# Lab notebook: a nanobody against an Asp23/Gls24 family protein from Spiroplasma

The target was an Asp23/Gls24 family envelope stress response protein from an unclassified Spiroplasma; the sequence may be one domain of it. The binder was a 112-residue nanobody, numbered sequentially along the chain shown, not by an antibody scheme. Every structure and ranking here was computed; nothing was measured at the bench.

Target sequence: MKLIDVDKIAHIIKQVVSITPGVVAFAYSRENKENEDAIALEKDITPAIDVKKIEPNHYGVKIHIISSIHTNIFEVLQEVQHRVKYELEKQMEFDSNFKIDICIDDLISE

Starting nanobody: EVQLVESGGGLVQAGGSLRLSCVASGIDFGGYLTAWYRQPPGNERDWVATIFGGRTFYADSVKGRFTVSRDNAKNTLYLQMNSLEPEDTATYYCWDQDDNIWGQGTLVTVSS

The target site joined a greasy helix face (Ile73, Phe74, Leu77) to a strand running from Ile102 to Leu107, with charged loop residues such as Lys33 at the edge. In the starting model, binder Leu33, Phe52, Phe57 and Trp95 covered the greasy parts. Binder Arg55 formed a salt bridge with target Asp106, and binder Gln97 hydrogen-bonded to the backbone of target Ile102.

## Round 1: Tyr32 to Trp, Arg55 to Leu

This pair of mutations, in CDR1 and CDR2, ranked lower than the starting design, which stayed the incumbent. Tyr32 had packed on target Lys33, and Arg55 had paired with target Asp106. Neither new side chain was placed confidently. Leucine cannot replace arginine's charge, a likely part of the loss, though the two changes were not separated.

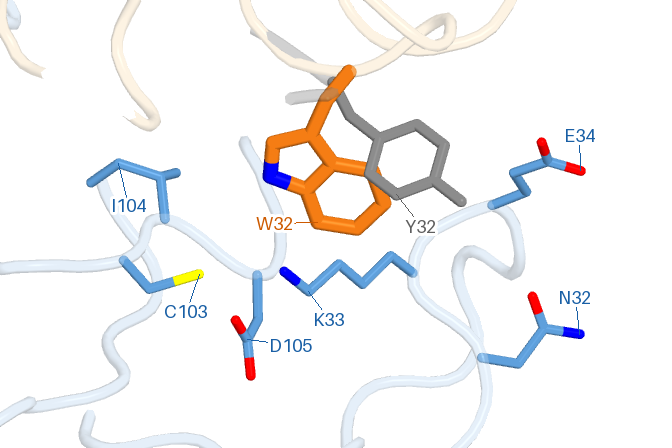
Close-up of Tyr32 to Trp near target Lys33, Ile104 and Asp105, with the old side chain gray, the new one orange and the target's residues blue. Each close-up shows one of several predicted models, with close polar atoms joined by dashes; the text counts only contacts that most of the models share.

## Round 2: Leu33 to Ile, Phe52 to Ile

Together these mutations ranked lower, and the incumbent was unchanged. Leu33 in CDR1 had packed on target Ile104 and Leu107; Phe52 in CDR2 had covered Asp105, Asp106 and Leu107. Both replacements were greasy, so polarity was not the problem. Their shape may have suited the site less well, but the model gave neither a reliable position.

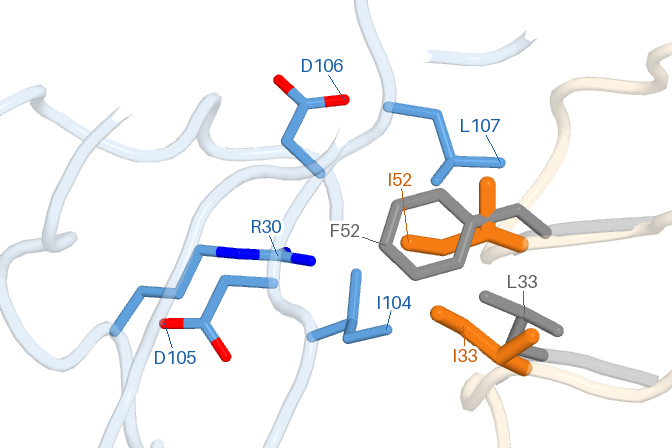
Close-up of Phe52 to Ile and Leu33 to Ile, with target Ile104, Asp105, Asp106 and Leu107.

## Round 3: Gly31 to Asn

This single CDR1 mutation ranked higher, so Asn31 was carried forward. Neither glycine nor asparagine held a steady contact with the target in this comparison. Around it, binder Leu33 gained packing on target Ile73 and Tyr37 on Phe74, while Trp95 lost Leu77 and Phe57 lost Ile69. This mixed exchange does not clearly explain the gain.

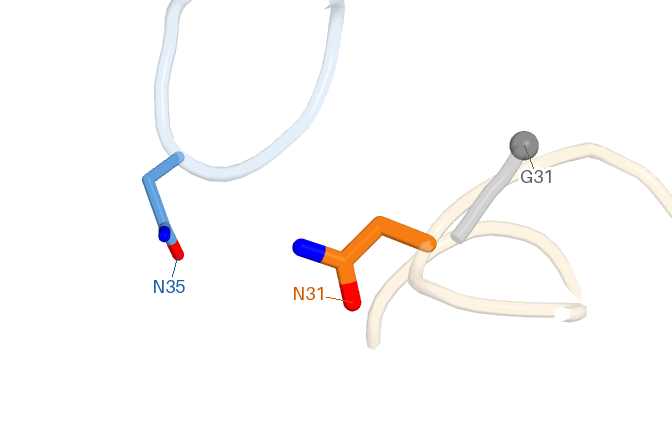
Close-up of Gly31 to Asn near target Asn35, with the old binder laid onto the new pose.

## Round 4: Gln97 to Asn, Asp98 to Tyr

The two CDR3 mutations ranked higher, and both joined the incumbent. Asn97 gave up Gln97's packing on target Leu77, Cys103 and Ile104 but kept the side-chain hydrogen bonds to the backbone of Ile102 and Ile104. Asp98 had formed a salt bridge with target Lys33. Tyr98 instead hydrogen-bonded to Glu31, packed on Lys62 and Cys103, and made a hydrogen bond to Lys62 through its own backbone. Tyrosine's larger, partly greasy surface probably helped, but the pair was tested only together.

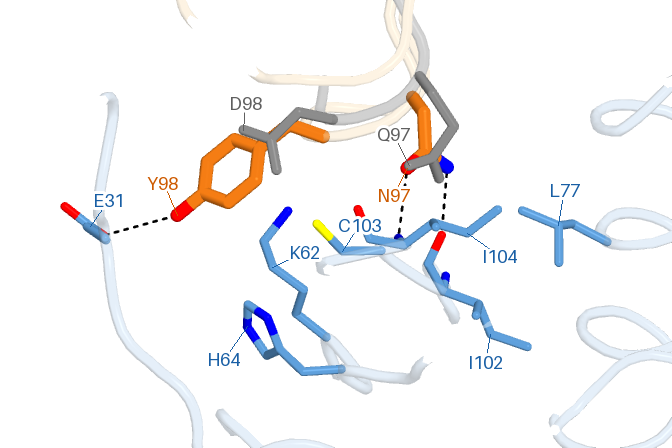
Close-up of Gln97 to Asn and Asp98 to Tyr, with target Glu31, Lys62, Ile102, Cys103 and Ile104.

## Round 5: Arg55 to Val, Trp95 to Met

This pair ranked far lower, and the incumbent stood. Arg55 had hydrogen-bonded to Ser109 and the backbone of Leu107 on the target; Val55 packed on Ile69 instead. In CDR3, Trp95 had covered target Ile73 and Phe74, whereas Met95 held nothing steadily. The whole pose also shifted. Losing a broad aromatic surface from a greasy patch probably contributed, although the valine may have too.

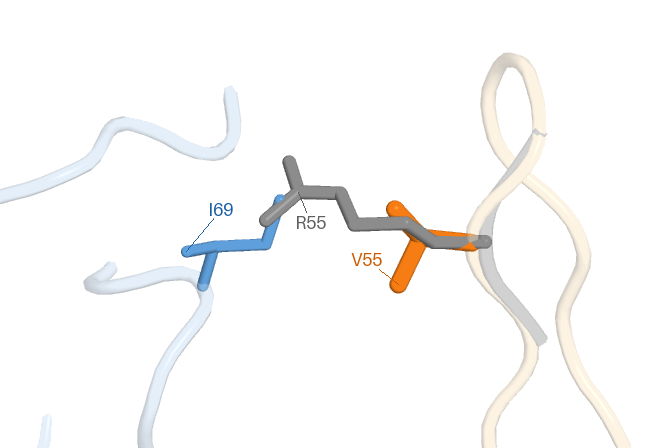
Close-up of Arg55 to Val near target Ile69, with the old binder laid onto the new pose.

## Round 6: Asp28 to Tyr, Arg55 to Trp

Here too the ranking was far lower, and nothing was carried forward. Asp28, in CDR1, had made only slight contact with target Lys33, and Tyr28 made no steady one. Trp55 packed on target Ile69 but lost arginine's hydrogen bonds to Ser109 and the Leu107 backbone. Exchanging a charged, hydrogen-bonding side chain for a bulky, greasy one may have been costly.

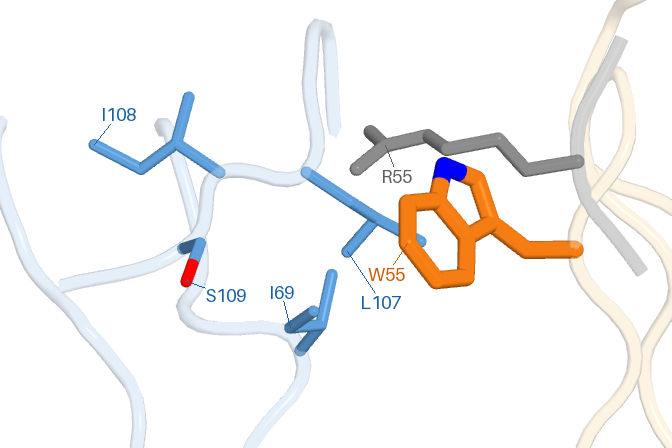
Close-up of Arg55 to Trp, with target Ile69, Leu107, Ile108 and Ser109.

## Round 7: Leu33 to Gln, Asn100 to Asp

The double mutant ranked far lower than the incumbent, which was kept. Leu33 had packed on target Ile73 and Leu107, and Asn100 in CDR3 had hydrogen-bonded to target Asp101. Neither replacement had a dependable modelled position. Polar glutamine is a poor match for greasy neighbors, and Asp100 would bring negative charge toward another aspartate; either could have hurt.

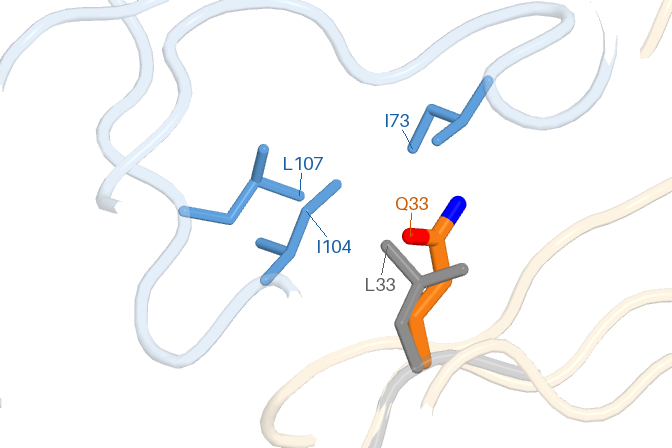
Close-up of Leu33 to Gln near target Ile73, Ile104 and Leu107, with the variant laid onto the earlier design's pose.

## Round 8: Phe57 to Tyr

This CDR2 mutation ranked level with the incumbent, so Phe57 stayed. Phenylalanine had packed on target His70 and Leu107; tyrosine kept His70 but lost steady contact with Leu107. Both rings are aromatic, which may be why the exchange was tolerated.

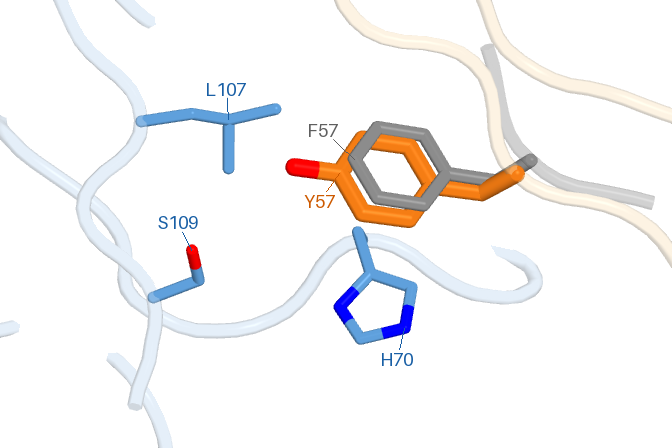
Close-up of Phe57 to Tyr, with target His70, Leu107 and Ser109.

## Round 9: Phe52 to Asp, Tyr98 to Gln

These mutations ranked far lower, leaving the incumbent in place. Phe52 had packed on target Asp106 and Leu107, while Tyr98 had engaged Glu31, Lys62 and Cys103. The model could not settle either new side chain. An aspartate at 52 would put negative charge near target Asp106, a plausible penalty, but the contribution of Gln98 cannot be separated.

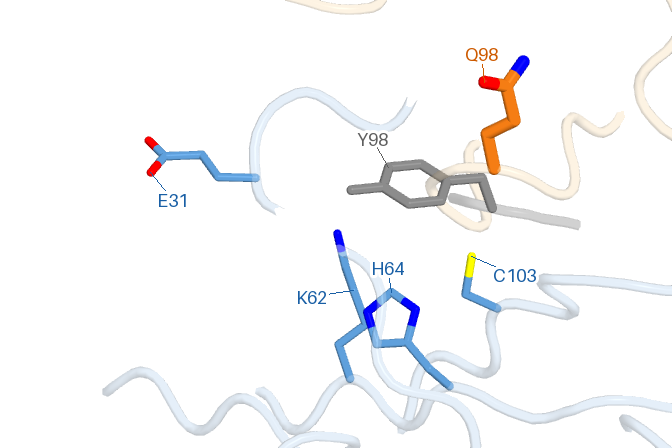
Close-up of Tyr98 to Gln, with target Glu31, Lys62, His64 and Cys103.

## Round 10: Tyr32 to Trp, Asn100 to Asp

The pair ranked about level, and neither mutation was adopted. Tyr32 had touched target Glu31, Asn32 and Lys33 only lightly. Trp32 packed on Arg30, Lys33, Ile104 and Asp105 and hydrogen-bonded to the backbone of Ile104. Asp100, however, replaced a hydrogen bond to target Asp101 with a like charge nearby. Binder Asp99 also gained a salt bridge with target Lys33. The new contacts may have offset the repulsion.

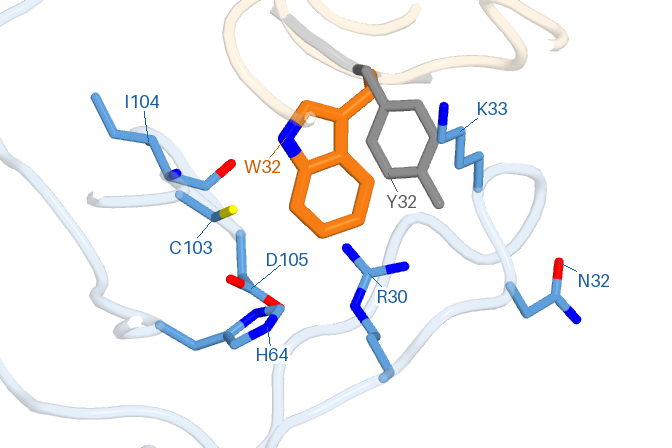
Close-up of Tyr32 to Trp, with target Arg30, Lys33, Ile104 and Asp105.

## Round 11: Asn31 to Thr, Asn100 to Gly

This combination ranked lower, so both asparagines remained. Asn31 had by now been modelled packing on target Asn35 and hydrogen-bonding to the backbone of Lys33; Thr31 made only fleeting contact with Lys33. Gly100 lost the contact with target Asp101 altogether. With no side chain, glycine could not replace asparagine's hydrogen bond, one likely share of the loss.

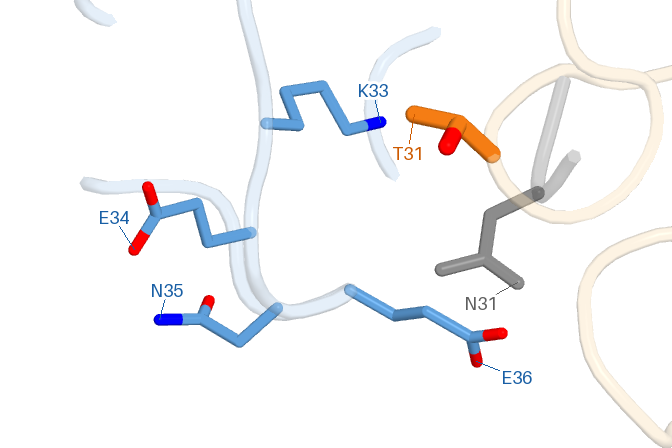
Close-up of Asn31 to Thr, with target Lys33, Glu34, Asn35 and Glu36.

## Round 12: Asn31 to Phe, Leu33 to Asn

Both mutations lay in CDR1, and together they ranked far lower; the incumbent held. Asn31 had contacted target Lys33 and Asn35, and Leu33 had packed on Ile73 and Leu107. Neither replacement was positioned with confidence. The pair put a greasy ring where a polar group had sat and a polar group against a greasy patch, a likely mismatch.

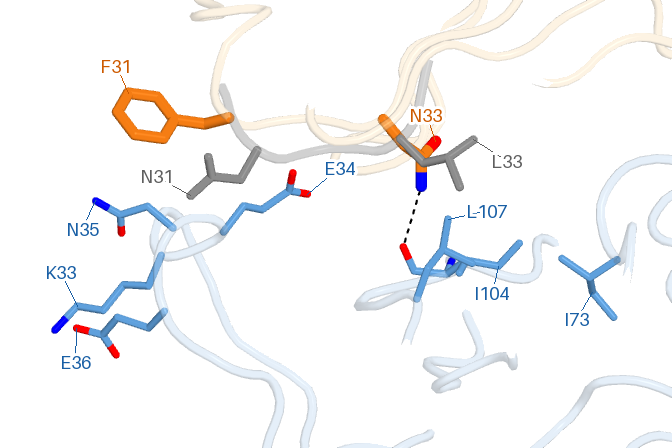
Close-up of Asn31 to Phe and Leu33 to Asn, with target Lys33, Asn35, Ile73 and Leu107.

## Round 13: Thr50 to Lys, Arg55 to Phe

This CDR2 pair ranked far lower and was dropped. Thr50 had made only marginal contact with target His70, while Arg55 had hydrogen-bonded to Ser109 and the Leu107 backbone. The modelled positions of Lys50 and Phe55 were both uncertain. Phenylalanine cannot make arginine's side-chain hydrogen bonds, which may have mattered, but Lys50 could also be responsible.

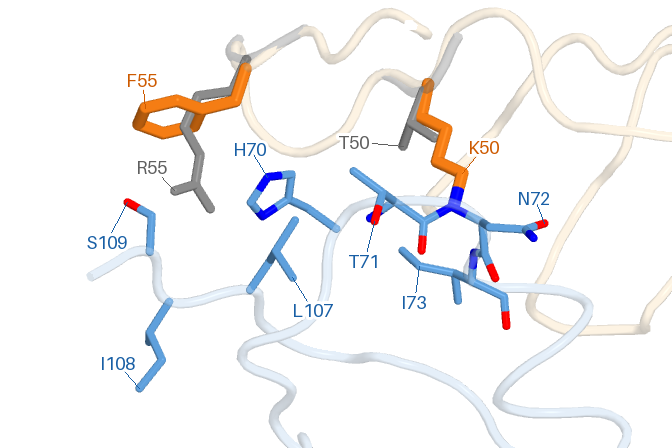
Close-up of Arg55 to Phe and Thr50 to Lys near target His70, Leu107 and Ser109, with the variant laid onto the earlier design's pose.

## Round 14: Asp28 to Asn

Alone, this mutation ranked about the same, and Asp28 was retained. The aspartate had only grazed target Lys33, and the uncharged asparagine held no steady contact. So weak an interaction probably left little to lose.

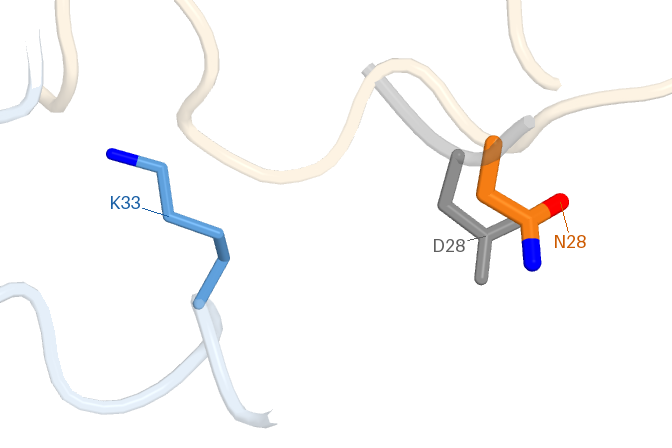
Close-up of Asp28 to Asn near target Lys33.

## Round 15: Phe57 to His, Asn100 to His

The two histidines ranked far lower, and the incumbent was untouched. Phe57 had packed on target His70 and Leu107, and Asn100 had hydrogen-bonded to Asp101. Neither histidine settled into a trustworthy position. Histidine is more polar than phenylalanine and so may suit Leu107 less well, though the pair leaves the cause open.

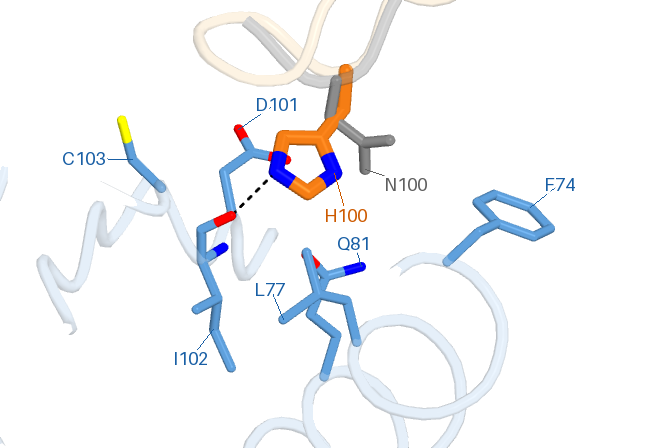
Close-up of Asn100 to His, with target Phe74, Leu77, Asp101 and Ile102.

## Round 16: Arg55 to Ser, Tyr98 to Phe

This pair ranked level with the incumbent, and neither mutation was carried forward. Ser55 lost arginine's contacts with target Leu107 and Ser109. Phe98 lost the hydrogen bond to Glu31 but kept packing on Cys103 and the backbone hydrogen bond to Lys62. The retained aromatic ring may have preserved much of what position 98 offered.

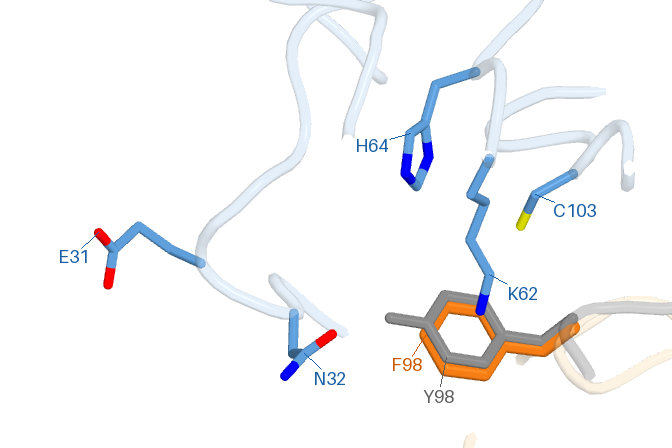
Close-up of Tyr98 to Phe, with target Glu31, Lys62, His64 and Cys103.

## Round 17: Phe52 to Leu, Phe57 to Tyr

The CDR2 pair ranked higher, and both mutations entered the incumbent. Leu52 kept Phe52's packing on target Asp106 and Leu107, and Tyr57 kept the packing on His70 and Leu107. Binder Arg55 regained a salt bridge with Asp106. Because Phe57 to Tyr alone had ranked level on this same background, Leu52 probably contributed, alone or in combination with Tyr57.

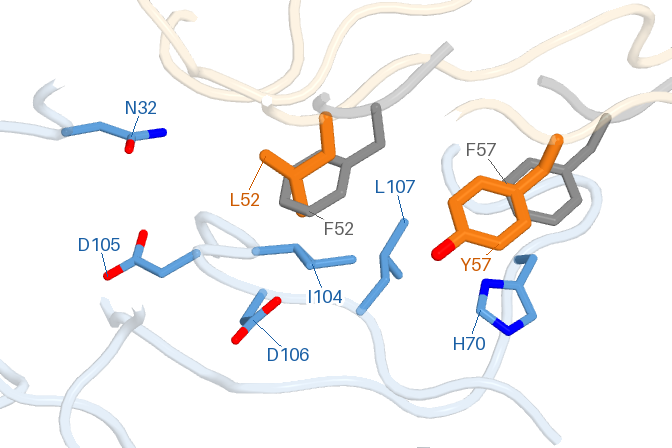
Close-up of Phe52 to Leu and Phe57 to Tyr, with target His70, Asp106 and Leu107.

## Round 18: Asp28 to Thr, Gly54 to Ser

These mutations ranked about the same, so the incumbent kept Asp28 and Gly54. Neither residue had held a steady contact. Thr28 added none, while Ser54 hydrogen-bonded to target Glu36 through both its side chain and its backbone. The contacts do not show why this brought no predicted benefit.

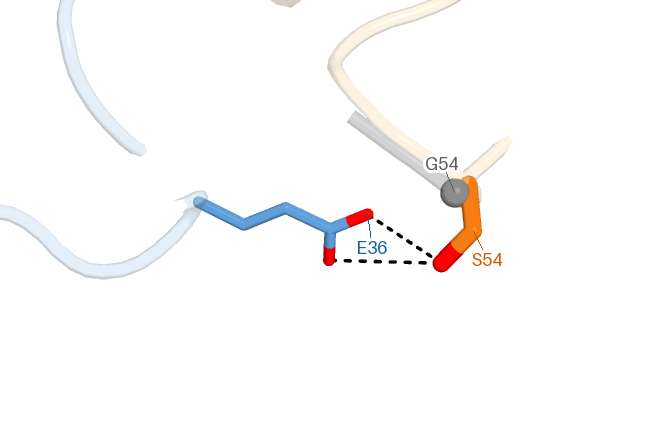
Close-up of Gly54 to Ser near target Glu36.

## The final design

The overall best was the incumbent from round 17, carrying Asn31, Leu52, Tyr57, Asn97 and Tyr98. It ranked far higher than the starting design, with a confidently modelled interface.

Final nanobody: EVQLVESGGGLVQAGGSLRLSCVASGIDFGNYLTAWYRQPPGNERDWVATILGGRTYYADSVKGRFTVSRDNAKNTLYLQMNSLEPEDTATYYCWDNYDNIWGQGTLVTVSS

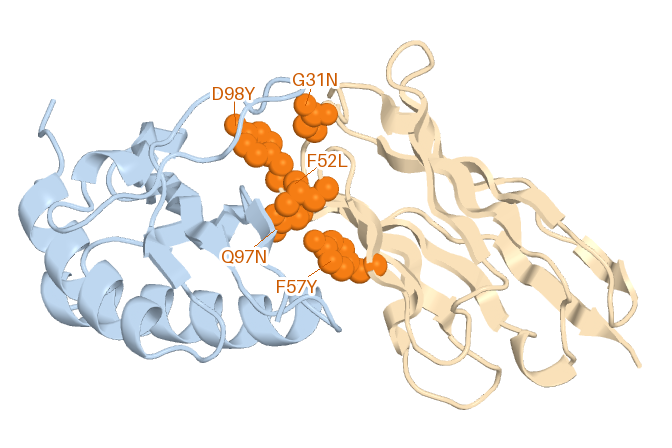
The whole final complex, with the target pale blue, the binder pale orange and the side chains that differ from the start shown as orange spheres.

## What this target wants from a binder

The predictions favor a greasy center with selective polar contacts around it. Leucine at 33 faced target Ile73, Ile104 and Leu107; isoleucine, glutamine and asparagine there all appeared in lower-ranking pairs. Tryptophan at 95 covered Ile73 and Phe74, and its one replacement, methionine, came in a pair that ranked far lower. At 52, leucine was favored beside Leu107, while aspartate and isoleucine fared poorly in pairs. An aromatic at 57 suited His70 and Leu107.

Asparagine at 97 reached the backbone of Ile102 and Ile104, and an aromatic at 98 covered Cys103. Asparagine was favored at 31, although its first gain was not explained by contacts. Arginine at 55 could pair with Asp106, yet serine was tolerated alongside Phe98; the greasy replacements all came in lower-ranking pairs. Position 28 was forgiving of asparagine or threonine, and position 100 remains unsettled, since aspartate ranked level in one pair and far lower in another.

The predictions therefore advise against polar side chains facing the Ile73 and Leu107 patch, negative charge near Asp106, and large greasy replacements for Arg55. Where mutations came in pairs, these remain cautious readings.